# Fitting a nanobody to a thioesterase surface

An exposed stretch of strands and loops poses a chemical problem: its backbone groups and polar side chains are already well served by water, and a binder must replace the hydrogen bonds it displaces. Here that surface belongs to a thioesterase family protein from Stappiaceae, and the binder is a nanobody. All structures and outcomes below come from computation, and no affinity has been measured.

Target sequence: MSIAVSRQAFNVLPDWVDYNGHMGDFAYGIAFSRSVTALMEEIGLDESYRTENEATLYTLEMRIGYQRECHEGDTFTVGTRVLAVDVKRMHLYQEMLDESGERLAWCEQVLLHVARKSGQPKAAPFPPIVAARLEGLQRAQRDQPYPDWLNRRTGIG

Starting nanobody: QVQLVETGGGLVQAGGSLRLSCAASGRNSRNLIMAWFRQAPGTEREFVALIFVNGFSKYADSVKGRFVISRDNDKNMAYLQMNSLKSEDTAIYYCGANYEISWDGTSPQKAYKYWGQGTQVTVSS

Computed backbone of the complex, before any changes:
Amino acid sequence: MSIAVSRQAFNVLPDWVDYNGHMGDFAYGIAFSRSVTALMEEIGLDESYRTENEATLYTLEMRIGYQRECHEGDTFTVGTRVLAVDVKRMHLYQEMLDESGERLAWCEQVLLHVARKSGQPKAAPFPPIVAARLEGLQRAQRDQPYPDWLNRRTGIG
Amino acid sequence: QVQLVETGGGLVQAGGSLRLSCAASGRNSRNLIMAWFRQAPGTEREFVALIFVNGFSKYADSVKGRFVISRDNDKNMAYLQMNSLKSEDTAIYYCGANYEISWDGTSPQKAYKYWGQGTQVTVSS
Repeated sequence: MSIAVSRQAFNVLPDWVDYNGHMGDFAYGIAFSRSVTALMEEIGLDESYRTENEATLYTLEMRIGYQRECHEGDTFTVGTRVLAVDVKRMHLYQEMLDESGERLAWCEQVLLHVARKSGQPKAAPFPPIVAARLEGLQRAQRDQPYPDWLNRRTGIG
Repeated sequence: QVQLVETGGGLVQAGGSLRLSCAASGRNSRNLIMAWFRQAPGTEREFVALIFVNGFSKYADSVKGRFVISRDNDKNMAYLQMNSLKSEDTAIYYCGANYEISWDGTSPQKAYKYWGQGTQVTVSS
């Protein structure tokens, strides 16, 4: 079973639609953000870690491209790729796909690991096991095409 | 508070059929993605099938073609029709649910927040 792409599945919830029943732009963002939370659980930045270390991820940049609408009750998945990782940051690319595999939207995020030090939140290195898992995810997707429409200045390094 | 209650387990001969039911109740329970897992002695819970609110479903390879998951959103029920049962289908079957789930996590049962107490299915030769 491959773990090259973290995946999260959703129903389009009643609270996510406008008066026409179309999923609102804010709800795409909710789904992408919740998919980052799912990735965090997979790599060891779970609730226990965050509470014990007063740590989290700060979103530094987020870009969303909206391509197709969807409706209340529809299903979709979000796949998250780790494009790059350094000592304290990660660069993610996400695709939202319907049940036939057609892309509904995409998202690009840069996130910073932050932990409390001396009573103040500061950028901090990922724990070794988290870093290793992120590097593994990055390597597993390395041969997949980089989408041409992404802003290459969004990212790290 | 979401609650899940399974019914329909029992003893059945190999080749036979059985239908399991899972009743969901609680706030926003009609918006749940619902799933069946099973657990034989000495193993971890194994994914069997899931169904989304719109009826789209997915199956484990071991049951594909023999089991059918369905739901009735008016009654807030999920069903697992198990046909052509084999001795290796013997297990405790659990209904699991969440508003969102991981597709390919290393511990798929962790994607589900709400669980029933399970119902025993025993397939005799």

Numbering is sequential along each chain rather than by an antibody scheme. Each trial mutates the working design, the best nanobody so far, and is compared with it.

## Trial 1

In CDR1, Asn31 makes a backbone hydrogen bond to target Asn11 and rests against Leu13 and Pro14. In CDR2, Phe56 lies against target Glu99. What follows from Asn31→Ala with Phe56→Arg?

Result: The variant is predicted to bind worse. It has no reliable placement, so contacts cannot explain the loss.

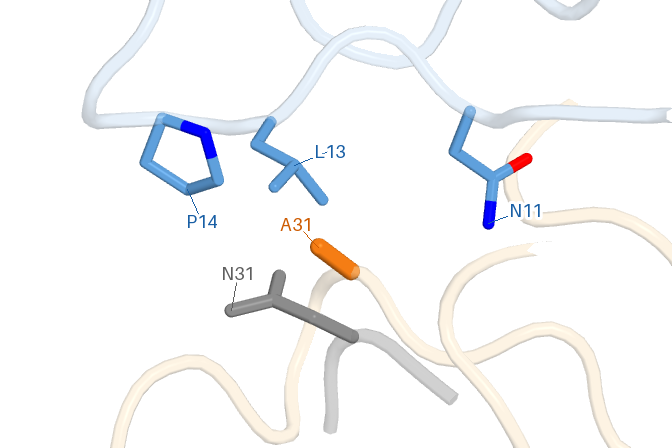
Asn31→Ala beside target Asn11, Leu13 and Pro14, with the old side chain gray, the new one orange and target residues blue. In every panel, a dashed line is a polar contact in that particular model; the description keeps to bonds found in a majority of the models.

## Trial 2

Asn54 hydrogen-bonds to target Glu99, while Ser102 in CDR3 grazes target Arg7, Gln8 and Glu42. How do Asn54→Gly and Ser102→Arg fare?

Result: Together they are predicted to impair binding, and the pose is uncertain. Glycine has no side chain to bond with, which may contribute.

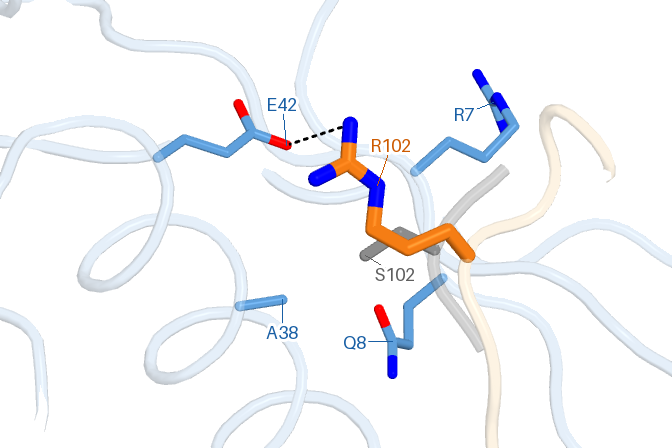
Ser102→Arg near target Arg7, Gln8 and Glu42.

## Trial 3

Ile101 uses its backbone to bond with target Gln8 and Ala9. What happens when Ile101→Val accompanies Asn54→Leu, at the contact with target Glu99?

Result: The pair is predicted to destabilize the complex, and no dependable pose emerges. Leucine cannot donate a side-chain hydrogen bond to a carboxylate, though valine may share responsibility.

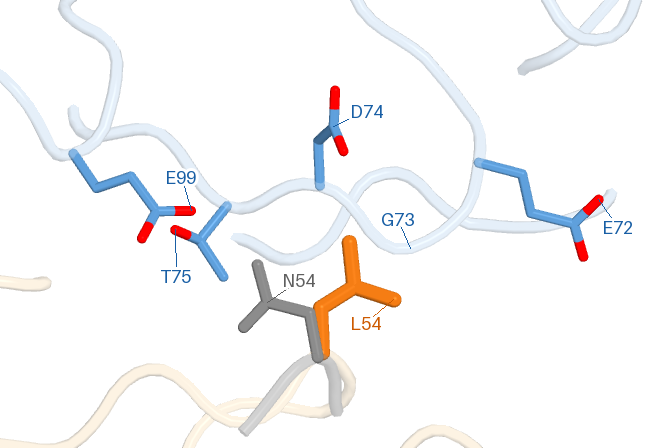
Asn54→Leu, laid onto the earlier pose, near target Thr75 and Glu99.

## Trial 4

Glu100 lies against target Gln8 and Phe10 and forms a salt bridge with Arg34. Ser102 only brushes the target. What do Glu100→Asp and Ser102→Gly do?

Result: Predicted binding is about unchanged, and the starting nanobody remains the working design. Asp100 keeps those contacts and adds a hydrogen bond to target Gln8, while Gly102 stays peripheral. Either acid apparently reaches the arginine.

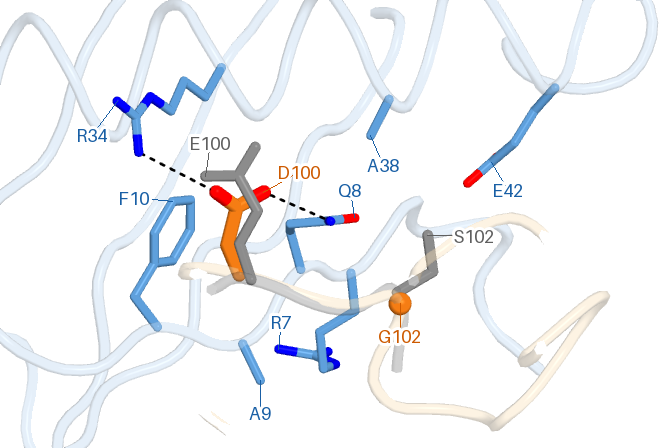
Glu100→Asp and Ser102→Gly near target Gln8, Phe10 and Arg34.

## Trial 5

Leu32 skims target Asn11, and Ile33 skims target Ala9, Phe10 and Asn11. What is the effect of Leu32→Ala with Ile33→Val?

Result: The variant is predicted to bind worse, with no trustworthy pose. Such light contacts explain little; the larger side chains may support CDR1 itself.

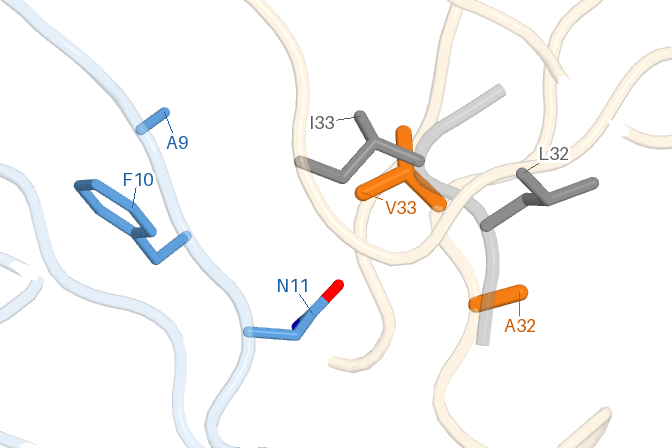
Leu32→Ala and Ile33→Val beside target Ala9, Phe10 and Asn11.

## Trial 6

Phe52 sits against target Ala9, Phe10, Asn11 and Thr75, and Ile101 bonds to the target strand at Gln8 and Ala9. How does the design respond to Phe52→Tyr and Ile101→Met?

Result: The mutations are predicted to impair binding, leaving the placement unresolved. An added hydroxyl might crowd the ring's site, or flexible methionine might support the strand pairing less well.

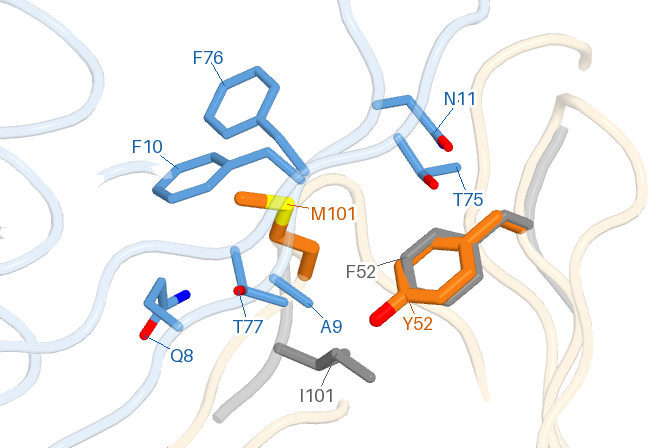
Phe52→Tyr and Ile101→Met, laid onto the earlier pose, near target Gln8, Ala9 and Thr75.

## Trial 7

Trp103 pairs backbones with target Arg7 and covers Arg7, Ala9 and Thr77. Asn31 meets target Asn11, Leu13 and Pro14. What comes of Asn31→Ala with Trp103→Leu?

Result: This pair is predicted to improve binding, and both mutations enter the working design. Ala31 keeps asparagine's contacts, and Leu103 keeps tryptophan's except target Thr77. Nanobody Arg27 gains a salt bridge to target Asp15, and Asn28 meets Pro14 and bonds to the Asp15 backbone, although Val53 loses its backbone bond to target Asn11. Smaller side chains may let the loops settle differently. Since Ala31 also appeared in trial 1, its accompanying mutation seems to matter.

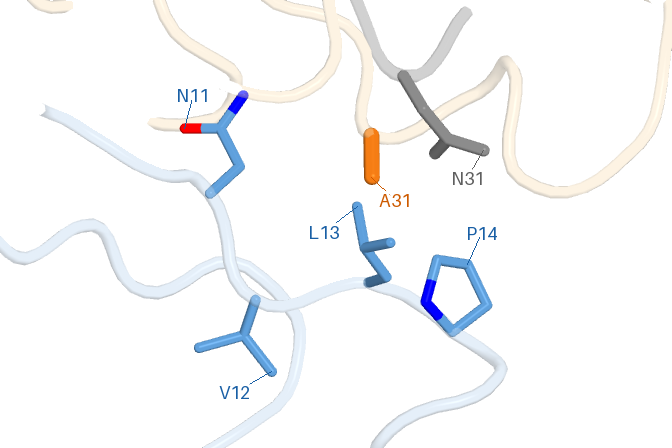
Asn31→Ala beside target Asn11, Leu13 and Pro14.

## Trial 8

Asn54 now hydrogen-bonds to target Thr75 and Glu99, while Phe56 has no persistent contact. Where do Asn54→Ser and Phe56→Arg lead?

Result: The variant is predicted to bind far better and becomes the working design. Ser54 keeps those bonds and adds a backbone bond to target Thr75. Arg56 lies against target Glu99, and Val53 regains its bond to target Asn11. Short serine plausibly lets CDR2 approach more closely, while arginine complements the nearby negative charge. Their contributions cannot be separated.

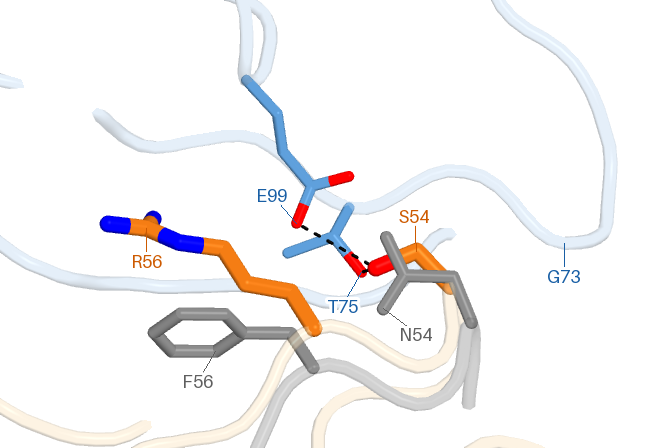
Asn54→Ser and Phe56→Arg near target Gly73, Thr75 and Glu99.

## Trial 9

Phe52 rests on target Ala9 and Thr75, and Ser54 bonds to target Thr75 and Glu99. What do Phe52→Arg and Ser54→Arg bring?

Result: They are predicted to destabilize the complex greatly, and no credible pose is found. Long, charged side chains probably fit poorly here, despite the target's neighboring acids.

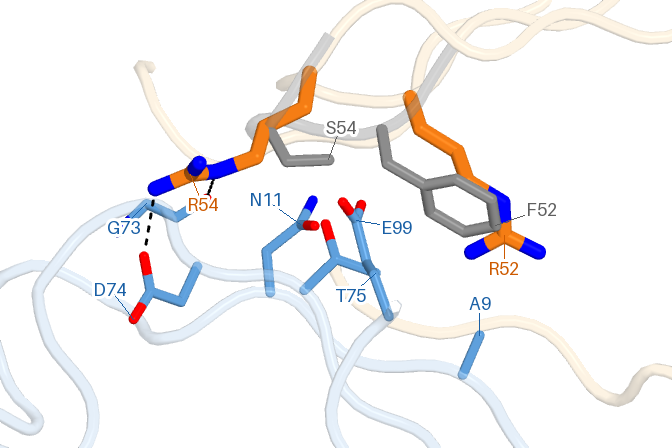
Phe52→Arg and Ser54→Arg near target Ala9, Asp74, Thr75 and Glu99.

## Trial 10

Ala31 nestles against target Leu13 and Pro14 and bonds to Asn11 through its backbone. How does Ala31→Leu fare with Ser54→Gly, at the contact with target Thr75 and Glu99?

Result: The variant is predicted to bind far worse and cannot be placed reliably. Leucine may be too bulky, and glycine lacks serine's hydrogen-bonding hydroxyl.

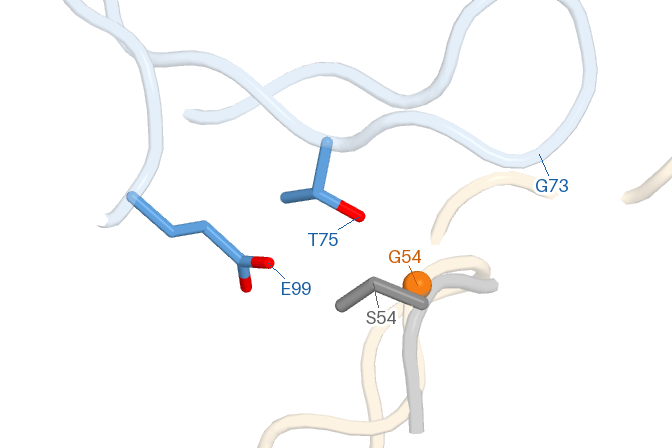
Ser54→Gly, laid onto the earlier pose, near target Gly73, Thr75 and Glu99.

## Trial 11

Asp104 touches target Ile3 and Arg7, bonds to the Arg7 backbone and sits near the like-charged Glu42. Ile101 pairs backbones with target Ala9. What follows from Ile101→Val and Asp104→Asn?

Result: The pair is predicted to impair binding severely. Both hydrogen bonds survive, but Asn104 leaves target Ile3, and nanobody Asn28 loses contacts with target Leu13 and Asp15. Attraction to target Arg7 may have outweighed the repulsion, but valine, also present in trial 3, could be responsible.

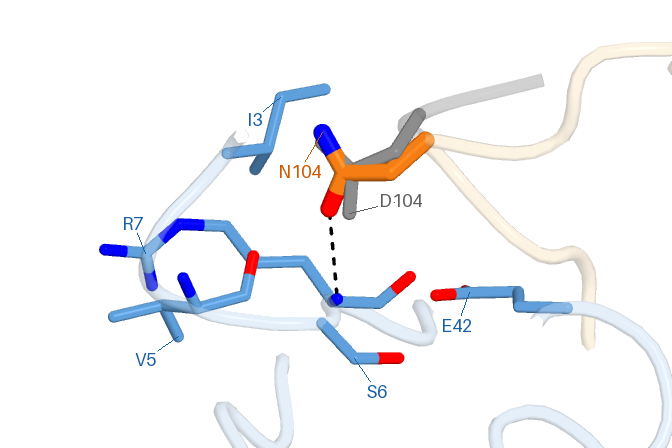
Asp104→Asn near target Ile3, Arg7 and Glu42.

## Trial 12

Arg27 forms a salt bridge with target Asp15, and Ser54 bonds to target Thr75 and Glu99. What is the effect of Arg27→His with Ser54→Ala?

Result: Predicted binding is far worse. His27 offers target Asp15 only a hydrogen bond, and Ala54 merely brushes target Gly73, Thr75 and Glu99. Nanobody Asn28 and Leu32 also lose hydrogen bonds. Weakening polar anchors in both loops probably loosens the fit.

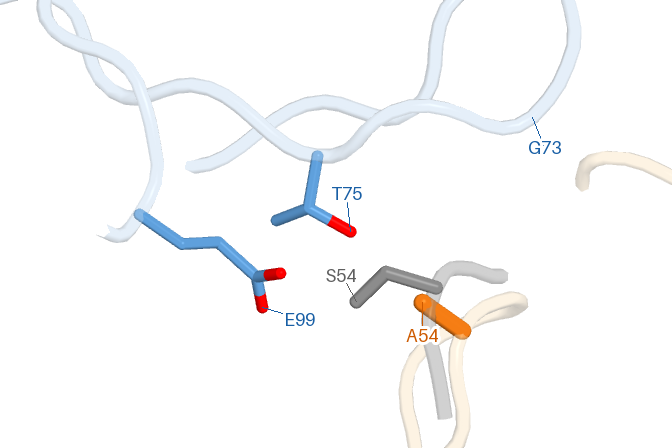
Ser54→Ala near target Gly73, Thr75 and Glu99.

## Trial 13

Nanobody Tyr99 leans on target Leu13, and Ser102 now bonds to target Gln8 through both backbone and side chain. What happens with Tyr99→Leu and Ser102→Asp?

Result: The changes are predicted to destabilize the complex markedly, and the pose is indeterminate. Aspartate cannot donate serine's side-chain bond and may repel target Glu42; losing the aromatic ring could also matter.

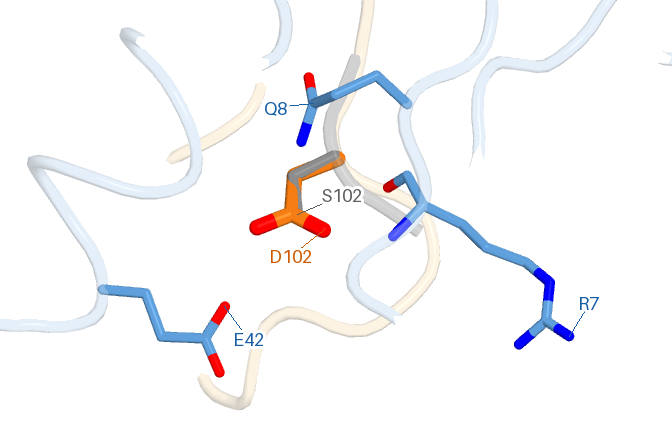
Ser102→Asp near target Arg7, Gln8 and Glu42.

## Trial 14

Ile33 lightly touches target Ala9 and Asn11, while Tyr99 contacts target Leu13. How do Ile33→Met and Tyr99→Leu fare?

Result: This variant is predicted to bind far worse, with no settled placement. Leu99 is shared with trial 13, suggesting that tyrosine's broad ring matters, although neither trial isolates it.

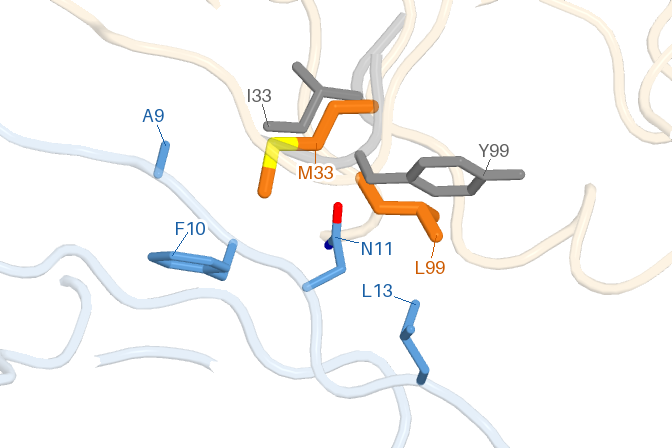
Ile33→Met and Tyr99→Leu near target Ala9, Asn11 and Leu13.

## Trial 15

Phe52 covers target Ala9 and Thr75, and Ser102 bonds to target Gln8. What comes of Phe52→Leu with Ser102→Thr?

Result: The pair is predicted to impair binding sharply. Thr102 keeps its bonds and presses against target Gln8, but Leu52 no longer reaches target Ala9. Nanobody Asp104 loses target Ile3 and its bond to the Arg7 backbone. Leucine may underfill its site, or threonine's methyl may shift CDR3.

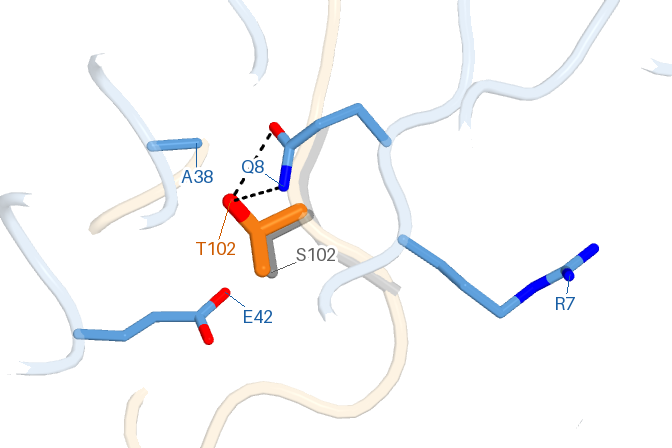
Ser102→Thr near target Arg7, Gln8 and Glu42.

## Trial 16

Ala31 contacts target Asn11, Leu13 and Pro14. Leu103 pairs backbones with target Arg7 and touches Arg7 and Ala9. What do Ala31→Gly and Leu103→Trp do?

Result: They are predicted to destabilize the complex substantially, and no reliable pose remains. Glycine removes a nonpolar contact and adds flexibility, while tryptophan, the starting residue, may suit the adjusted interface poorly.

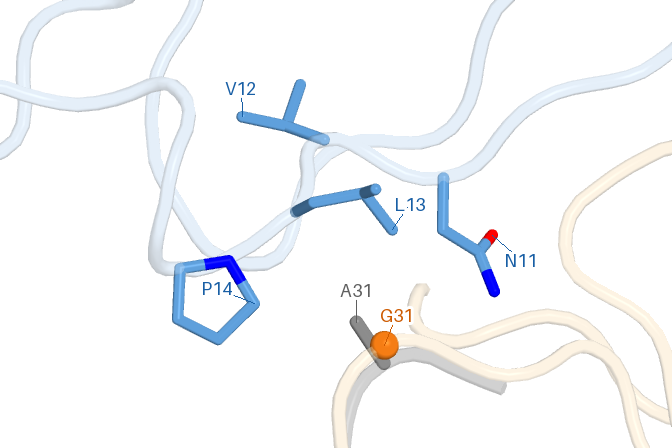
Ala31→Gly, laid onto the earlier pose, beside target Asn11, Leu13 and Pro14.

## Trial 17

Phe52 lies on target Ala9 and Thr75, beside Ser54's bonds to target Thr75 and Glu99. How does the design respond to Phe52→Tyr and Ser54→Gln?

Result: It is predicted to bind far worse. Tyr52 keeps the ring's contacts, but Gln54 bonds to the backbone of target Gly73 in place of serine's partners. Nanobody Leu32 and Val53 lose their backbone bonds to target Asn11. The longer glutamine may displace CDR2, though tyrosine could contribute.

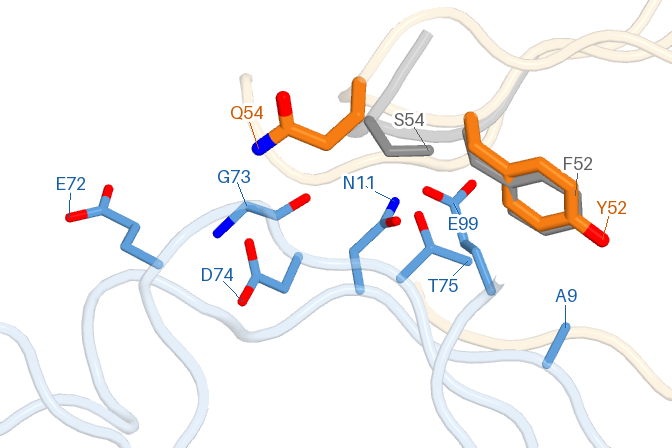
Phe52→Tyr and Ser54→Gln near target Ala9, Gly73, Thr75 and Glu99.

## What this target wants

The best design is that of trial 8, carrying Asn31→Ala, Asn54→Ser, Phe56→Arg and Trp103→Leu. It is predicted to bind far better than the starting nanobody, with a confidently modelled interface.

Final nanobody: QVQLVETGGGLVQAGGSLRLSCAASGRNSRALIMAWFRQAPGTEREFVALIFVSGRSKYADSVKGRFVISRDNDKNMAYLQMNSLKSEDTAIYYCGANYEISLDGTSPQKAYKYWGQGTQVTVSS

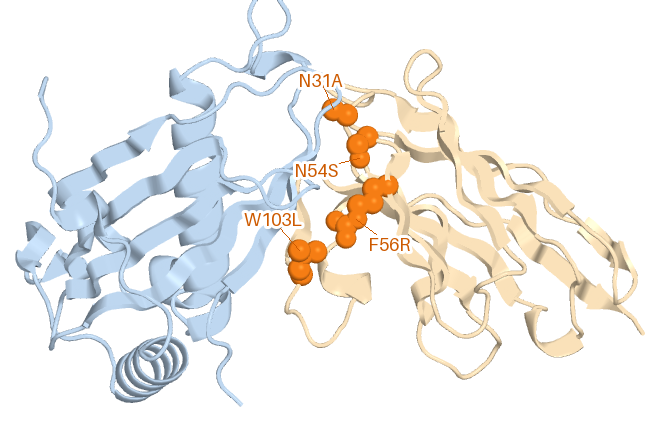
The final complex, with the target pale blue, the nanobody pale orange and side chains that differ from the start as orange spheres.

The predictions favor backbone bonding along the target segment from Arg7 to Asn11, supplied by nanobody positions 101 to 103, 31, 32 and 53. Side chains must apparently leave room for that approach: alanine at 31 against target Leu13 and Pro14, serine at 102 beside target Gln8, and leucine at 103 over target Arg7 and Ala9. Position 54 favors a short hydrogen-bonding residue, serine, facing target Thr75 and Glu99.

Around these, the favored design keeps Phe52 on target Ala9 and Thr75, Tyr99 on target Leu13, and isoleucine at 33 and 101. Charges complement the rim: nanobody Arg27, Arg30 and Arg56 meet target Asp15, Glu72 and Glu99, respectively, while an acid at 100 meets target Arg34 and Asp104 lies by target Arg7.

The predictions discourage long or hydroxyl-free replacements for Ser54, charge at 102, replacing either aromatic residue, and trimming side chains merely because they touch the target lightly. Because mutations came in pairs, each single-position preference remains an inference.